Nanobody design against a Prunus S-protein homolog

The target is an S-protein homolog from Prunus, and the sequence used may be a single domain of it. The site lies mostly on β-strands, with neighbouring loops, and mixes aromatic and aliphatic side chains with polar and acidic ones.

Target sequence: MRQLFYFVLFLSLAFGPRSCFGFWPGKKHFVRIKNELSTQQLNYHCESDMDDLGDRILAPHQEWEFKFRASFDTYFQCSMWYANFIVTFDVFYPSDAFMDRCGGVHCIWRTQESGIYLFHIKTGEWEKMYDWGTRT

Starting nanobody: QLQLVESGGGLVQPGGSLRLSCEASGFTYSRSLTAWYRQAPGKQRELVAFILSSGFTNYADSVKGRFTISRDNAKNTVYLQMNSLRPEDTAIYYCAKIIIDPGPGILEYWGKGTPVTVSS

Backbone model:
């Protein structure tokens, strides 16, 4: 544990470790969807291999949240659409990199006409993740 | 490389039926959405129906009860069965596929379209 090891360890801590909550199997996770379309209802359908969360609608500024215990193969896909715009993506998948983008076990999504955004709960910032697909 | 090819369009009389096919070639993803769109002359492209890889389906109100979307995973093909066709169903029908890319997001692919004409 010489000076070289100390400096290498110190540099690794400076560049490597993330202050994040990685994925933990069996830990409770939360997904929230917030409709921030200016005037339109958001239609959506979320599912995993094991669960079908059904057809749902959010009025502007409404939100919906669900919770689950995640495993190594837990994926929740949501399809979201209004008018002729549609997108489908994973609102949750079992990845440390994804959990870092949520900033914890709460993954909070916002839909706007400009796109689909993910909230980082520790930084308080929104990141644009997707554009609406199939635009004319 | 994923490619989409529509087929099954043509000329049909009102009240008739057509079955459109959208054959995808390339890798199969278990988490995807396939949609049928249509575009009539001088109009914006509109969503007709979609199907998830799970089998969940949704339809535009204008086609509910007349159109059925289905999937054959062995053939990597999505179908649109169109019954009780009306002149207002006349359009070019497009297949689109949205695939979740584990990297930066989603990938969107379009076919070239297949024309459907409903007239007496």
């Amino acid at each position: 544990m010489r000076q070289l090891f100390y400096f290498v360890l110190f540099l690794s801590l400076a560049f490597g470790p993330r202050s994040c909550f990685g994925f933990w199997p069996g830990k409770k996770h939360f997904v929230r969807i917030k409709n921030e379309l200016s005037t339109q209802q958001l239609n959506y359908h979320c599912e995993s291999d094991m669960d079908d969360l059904g057809d749902r609608i959010l009025a502007p500024h409404q939100e919906w949240e669900f919770k689950f215990r995640a495993s190594f193969d837990t994926y929740f896909q949501c399809s979201m659409w209004y008018a002729n715009f549609i997108v489908t993506f994973d609102v949750f998948y079992p990845s440390d990199a994804f959990m870092d983008r949520c900033g914890g076990v709460h993954c909070i999504w916002r839909t706007q006409e400009s796109g689909i955004y993910l909230f980082h709960i520790k930084t308080g910032e929104w990141e644009k993740m997707y554009d609406w697909g199939t635009r004319t | 490389q994923l490619q989409l090819v529509e087929s099954g369009g043509g000329l049909v009389q009102p009240g008739g039926s057509l079955r459109l096919s959208c054959e995808a070639s390339g890798f199969t993803y278990s988490r995807s959405l396939t949609a049928w769109y249509r575009q009539a002359p001088g109009k914006q492209r509109e969503l007709v129906a979609f199907i998830l890889s799970s089998g969940f389906t949704n339809y535009a109100d204008s086609v509910k009860g007349r159109f059925t979307i289905s999937r054959d995973n062995a053939k990597n093909t999505v179908y649109l069965q169109m019954n009780s066709l009306r002149p207002e169903d006349t359009a070019i029908y497009y297949c689109a596929k949205i695939i979740i890319d584990p990297g930066p997001g989603i990938l969107e692919y379009w076919g070239k379209g297949t024309p459907v004409t409903v007239s007496s």

Residues are numbered sequentially along each chain, without an antibody numbering scheme. All structures and outcomes here are computed predictions, not experimental measurements.

In the starting model, the binder's CDR1 meets target I86, T88 and D90, while CDR2 covers target H45, E47, D55, W81 and I86. CDR3 reaches target Q77, T88 to D90, Y130 and T134, and the framework touches target N84 and T134.

1. F56Y/I98Q ranks far higher than the starting nanobody and becomes the best design so far. In CDR2, Y56 still lies against target H45 and D55, giving up contact with W81 but adding a hydrogen bond to D55. In CDR3, I98 rested on target T88, whereas Q98 hydrogen-bonds to the backbone of target I86 and T88. An amide suits exposed strand backbone because it can both donate and accept. Either substitution, or both, may supply the gain.

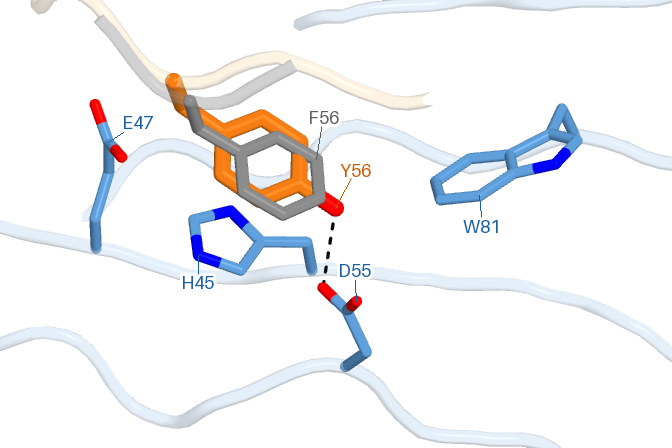
F56Y beside target H45, E47, D55 and W81, with the old side chain gray, the new one orange and the target's residues blue. Only one of the repeated predictions is pictured each time, with dashes for its possible hydrogen bonds; the text follows the consensus of the predictions, so the two can differ.

2. L52I/G105Y is predicted to be harmless but no improvement, so the best design so far remains variant 1. At CDR2 position 52, either isomer only grazes target E47, Q77, S79 and T88. In CDR3, tyrosine at 105 brushes target Y130 as lightly as glycine did. The unchanged contacts fit the level result.

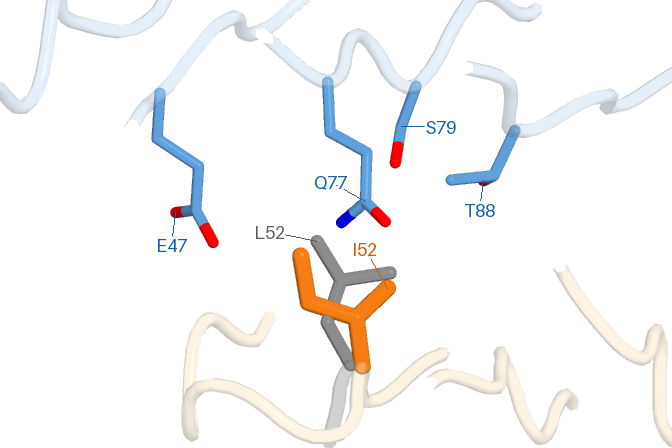
L52I near target E47, Q77, S79 and T88.

3. R31G/L33Y/L52G/P104M underperforms variant 1 in silico by a wide margin. Beforehand, R31 in CDR1 forms a salt bridge with target D90 and binder L33 sits on target I86 and T88, while binder L52 and P104 make only glancing contact. The variant cannot be placed reliably on the target. Loss of the charge pair and crowding by the tyrosine are plausible causes, but neither is isolated.

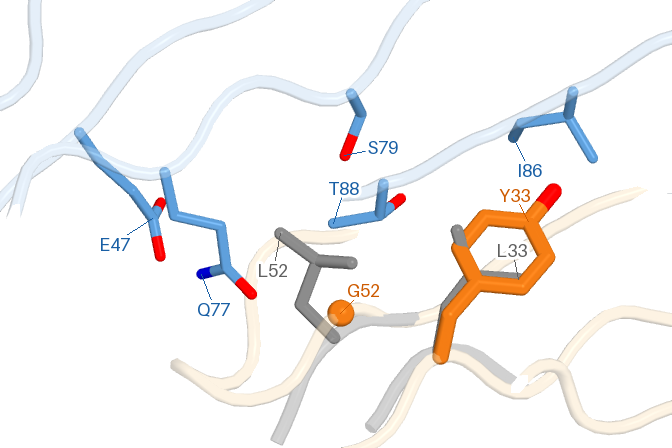
L33Y and L52G laid onto the earlier design's pose, with target E47, Q77, S79, I86 and T88.

4. With G105M/E108S, both in CDR3, the design ranks lower than variant 1. Binder E108 lay against target G133 and hydrogen-bonded to the T134 backbone; serine, probably too short to reach, holds no lasting contact. M105 finds no stable partner either, and binder I106 leaves target V87. The lost reach at 108 is the likelier explanation.

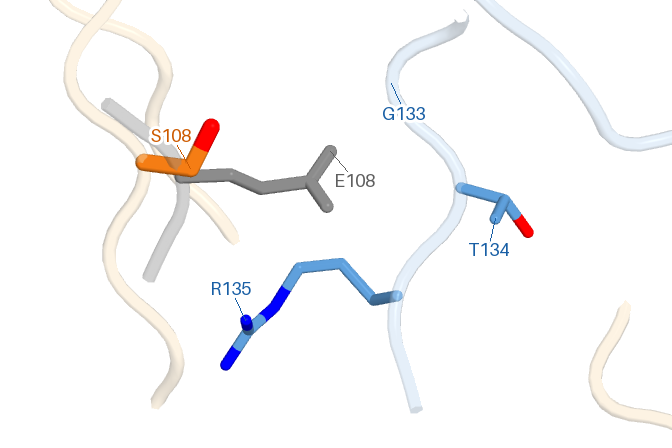
E108S beside target G133, T134 and R135.

5. The CDR1 pair R31L/L33M is predicted to be very harmful relative to variant 1. M33 keeps the leucine's contacts with target I86 and T88, but uncharged L31 only skims target Q77 and D90. Binder I100 gains contact with target F89, while binder E108 loses its hydrogen bond to target T134. The missing salt bridge is the leading suspect, although the methionine may contribute.

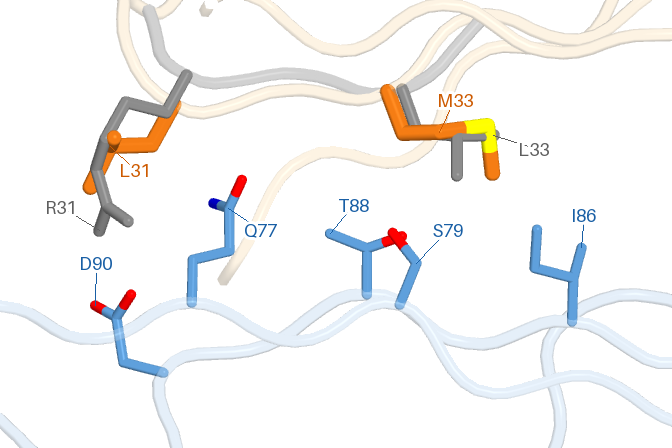
R31L and L33M with target Q77, S79, I86, T88 and D90.

6. Y56F/N58S/Q98Y/I106A ranks far lower than variant 1. Binder F56 regains target W81 but cannot hydrogen-bond to D55, and the shorter S58 nearly loses touch with W81. Binder Y98 leans on target I86 and G133 in place of glutamine's bonds to the backbone. Binder A106 keeps target Y130 but not V87. The new ring contacts apparently fail to repay the lost hydrogen bonds and packing.

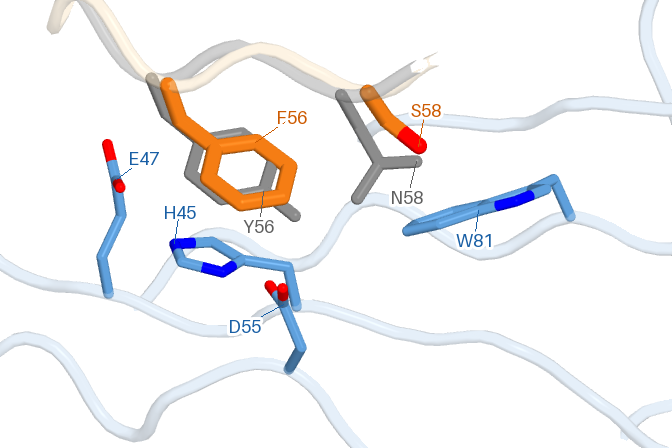
Y56F and N58S near target H45, E47, D55 and W81.

7. S30K/L52I/D101V/G105Y outperforms variant 1 in silico, and all four substitutions are carried into the new best design so far. Binder I52 now rests against target E47, while K30 in CDR1 and V101 and Y105 in CDR3 have no persistent target contact. Binder L47 and I100 pick up target N84 and F89 respectively, as binder F50 and I106 release target S79 and V87. Since L52I/G105Y alone is neutral, S30K, D101V or both appear to matter, perhaps in combination with that pair. Both make the binder more positive, which may suit a site with acidic residues, but direct contacts do not explain their effect.

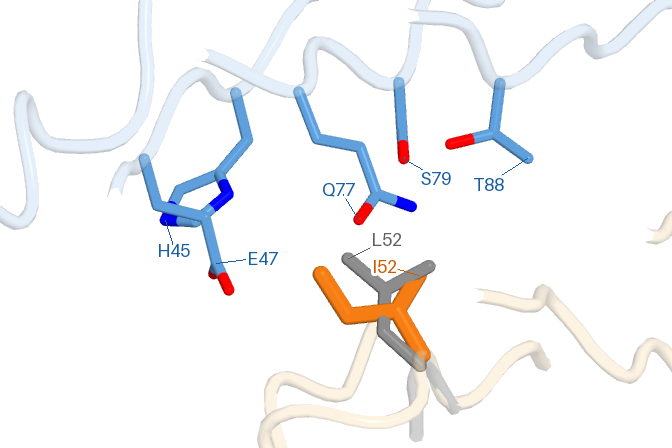
L52I among target H45, E47, Q77, S79 and T88.

8. Against variant 7, F50V/S54Y/Q98W/I100M ranks far lower. All four original residues engage the target: F50 lies on target W81 and I86, S54 hydrogen-bonds to target E47, Q98 bonds to the strand backbone, and I100 covers target Q77 and T88 to D90. No dependable binding pose emerges. Large rings may fit poorly at the two polar positions, but the damage cannot be apportioned.

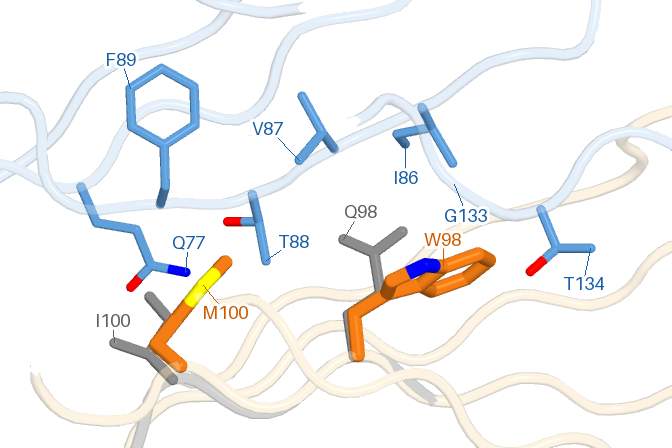
Q98W and I100M laid onto the earlier design's pose, with target Q77, I86 to F89, G133 and T134.

9. R31A/L33N is predicted to be very harmful compared with variant 7. Alanine cannot form a salt bridge with target D90, and asparagine puts a polar amide where leucine covered target I86 and T88. The modelled complex is too uncertain to show new contacts, but CDR1 has probably lost both its electrostatic and its hydrophobic hold.

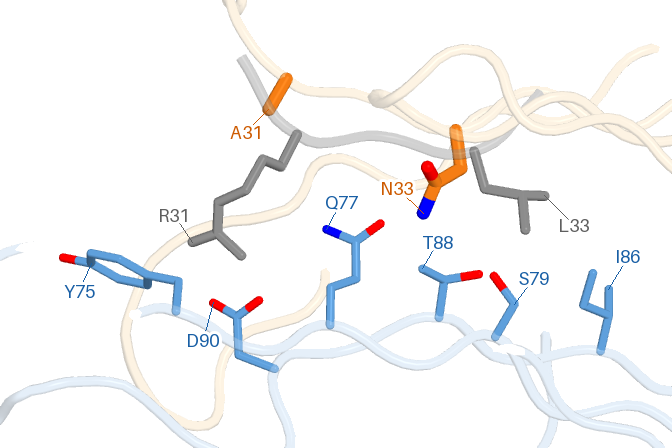
R31A and L33N with target Y75, Q77, S79, I86, T88 and D90.

10. R31T/Y56H heavily underperforms variant 7 in silico. Binder H56 retains contact with target H45 and the hydrogen bond to D55, though it no longer packs against D55. Binder T31 loses target D90 and finds no replacement. Binder S32 and S53 gain contacts with target T88 and Q77 respectively, while binder I100 slips off target Q77 and F89. Because histidine preserves much of tyrosine's role, the broken salt bridge seems the larger cost.

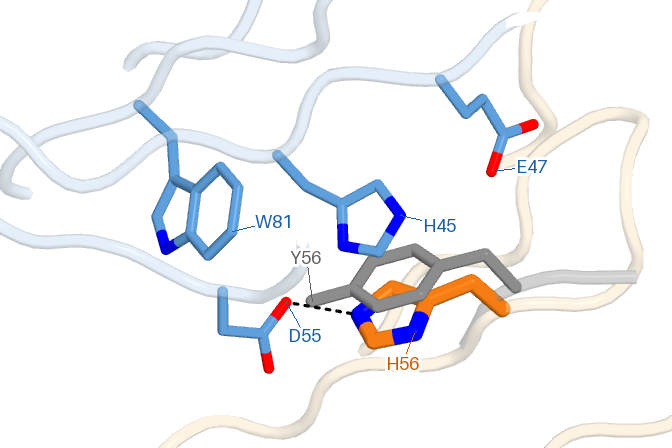
Y56H beside target H45, E47, D55 and W81.

11. S54D/E108G ranks far below variant 7. Its placement on the target is unresolved, so any explanation rests on the earlier contacts. Aspartate would bring a negative charge next to target E47, the hydrogen-bond partner of binder S54. Glycine removes the side chain that lay along target G133 and T134 and bonded to the latter's backbone. Either could be costly.

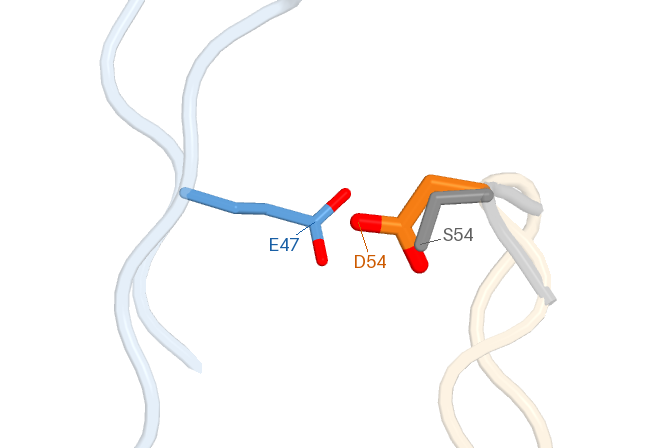
S54D laid onto the earlier design's pose, next to target E47.

12. In CDR2, S54I/Y56L is predicted to be strongly harmful to variant 7. The hydroxyl-bearing S54 and Y56 hydrogen-bonded to target E47 and D55 respectively, which hydrocarbon side chains cannot do. The model offers no trustworthy pose, but leaving those carboxylates without polar partners is a reasonable explanation.

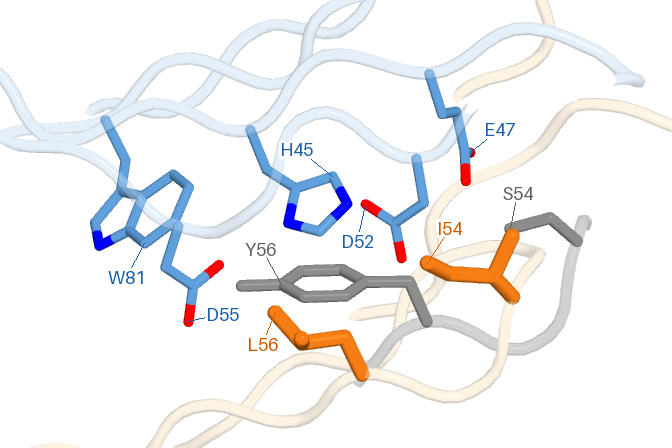
S54I and Y56L near target H45, E47, D52, D55 and W81.

13. K30R/Y56F/P102S/L107Y ranks about level with variant 7, which remains the best design so far. Binder positions 30, 102 and 107 make no sustained target contact before or after. F56 trades the hydrogen bond to target D55 for contact with W81, and the backbone of binder P104 gains a hydrogen bond to target Y130. The hydroxyl at 56 thus appears dispensable here, though the other changes may compensate.

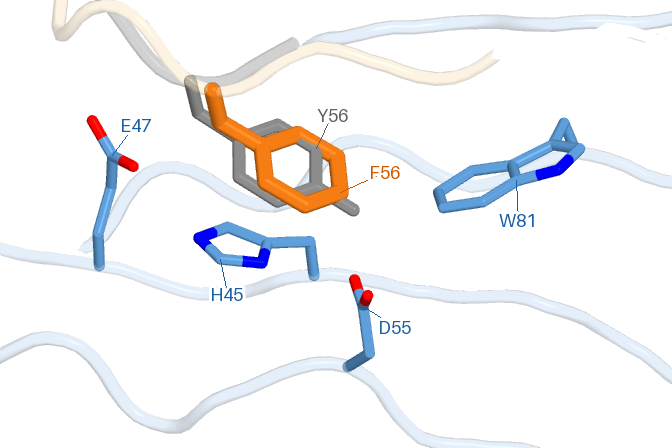
Y56F with target H45, E47, D55 and W81.

14. Y56F/P104S underperforms variant 7 in silico, and the gap is large. F56 makes the same trade as in variant 13. In CDR3, P104 sat against target Y93, whereas S104 merely brushes target Y130. Binder L47 also loses target I86, and binder R31 gains target Q77. The contrast with variant 13 points toward P104S, perhaps because proline both packs and stiffens the loop, but that substitution is not tested alone.

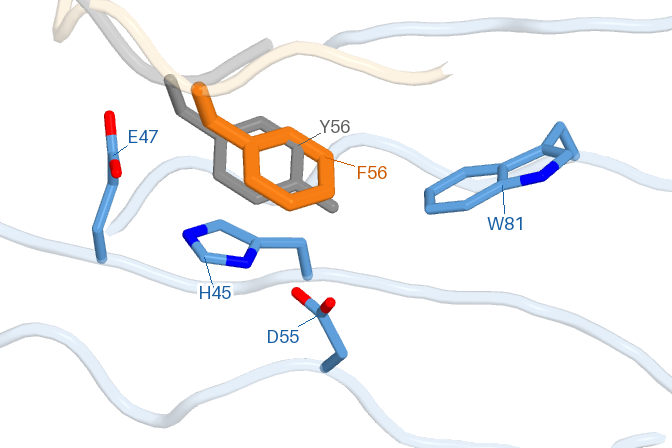
Y56F next to target H45, E47, D55 and W81.

15. R31E/L33V/I52V/S54T ranks far lower than variant 7. Binder E31 has the same charge as target D90 and no longer engages the target. The smaller V33 keeps target T88 but loses I86, and V52 shifts from target E47 to T88. Binder T54 preserves the hydrogen bond to target E47. Binder L47 and I100 lose some packing, while binder Y37 gains a bond to the target N84 backbone. Charge reversal is a likely cause, with reduced packing possibly adding to it.

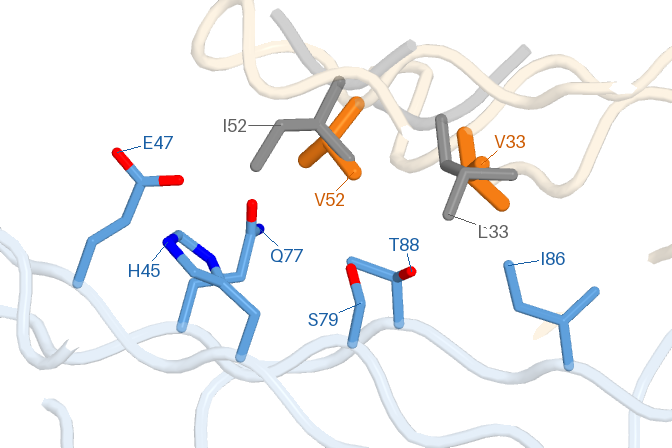
L33V and I52V among target H45, E47, Q77, S79, I86 and T88.

The best design overall is variant 7, which carries S30K/L52I/F56Y/I98Q/D101V/G105Y. It ranks far higher than the starting nanobody, and its interface is predicted with confidence.

Final nanobody: QLQLVESGGGLVQPGGSLRLSCEASGFTYKRSLTAWYRQAPGKQRELVAFIISSGYTNYADSVKGRFTISRDNAKNTVYLQMNSLRPEDTAIYYCAKQIIVPGPYILEYWGKGTPVTVSS

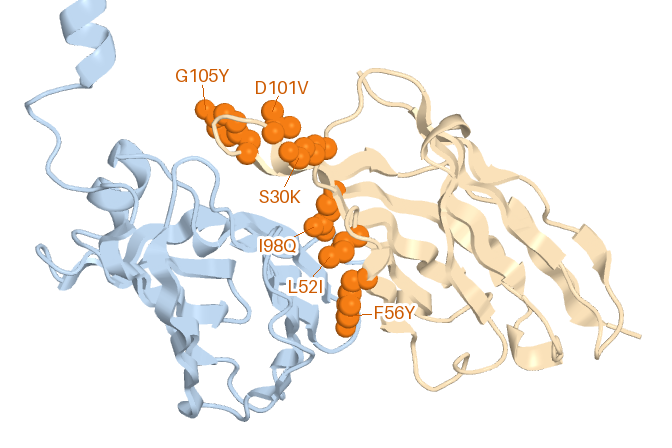
The whole final complex, with the target pale blue, the binder pale orange and side chains that differ from the start as orange spheres.

For this target, the predictions favor hydrophobic packing on the strands together with well-matched polar partners. Binder L33, F50 and I100 cover the surface around target W81, I86, T88 and F89, and binder P104 and I106 extend the packing to target Y93 and Y130. Arginine is favored at binder position 31, opposite target D90: every variant replacing it ranks far lower, although each also carries other substitutions.

The models also favor a small hydroxyl side chain at 54 for target E47, glutamine at 98 for the backbone of target I86 and T88, and glutamate's reach at 108 for target T134. Position 56 suits an aromatic ring against target H45, with tyrosine adding a bond to D55 that is not always needed. The predictions argue against combinations that remove or reverse the charge at 31, put acidic or bulky hydrophobic residues at 54, place large rings at 98, shorten 108 or replace the proline at 104.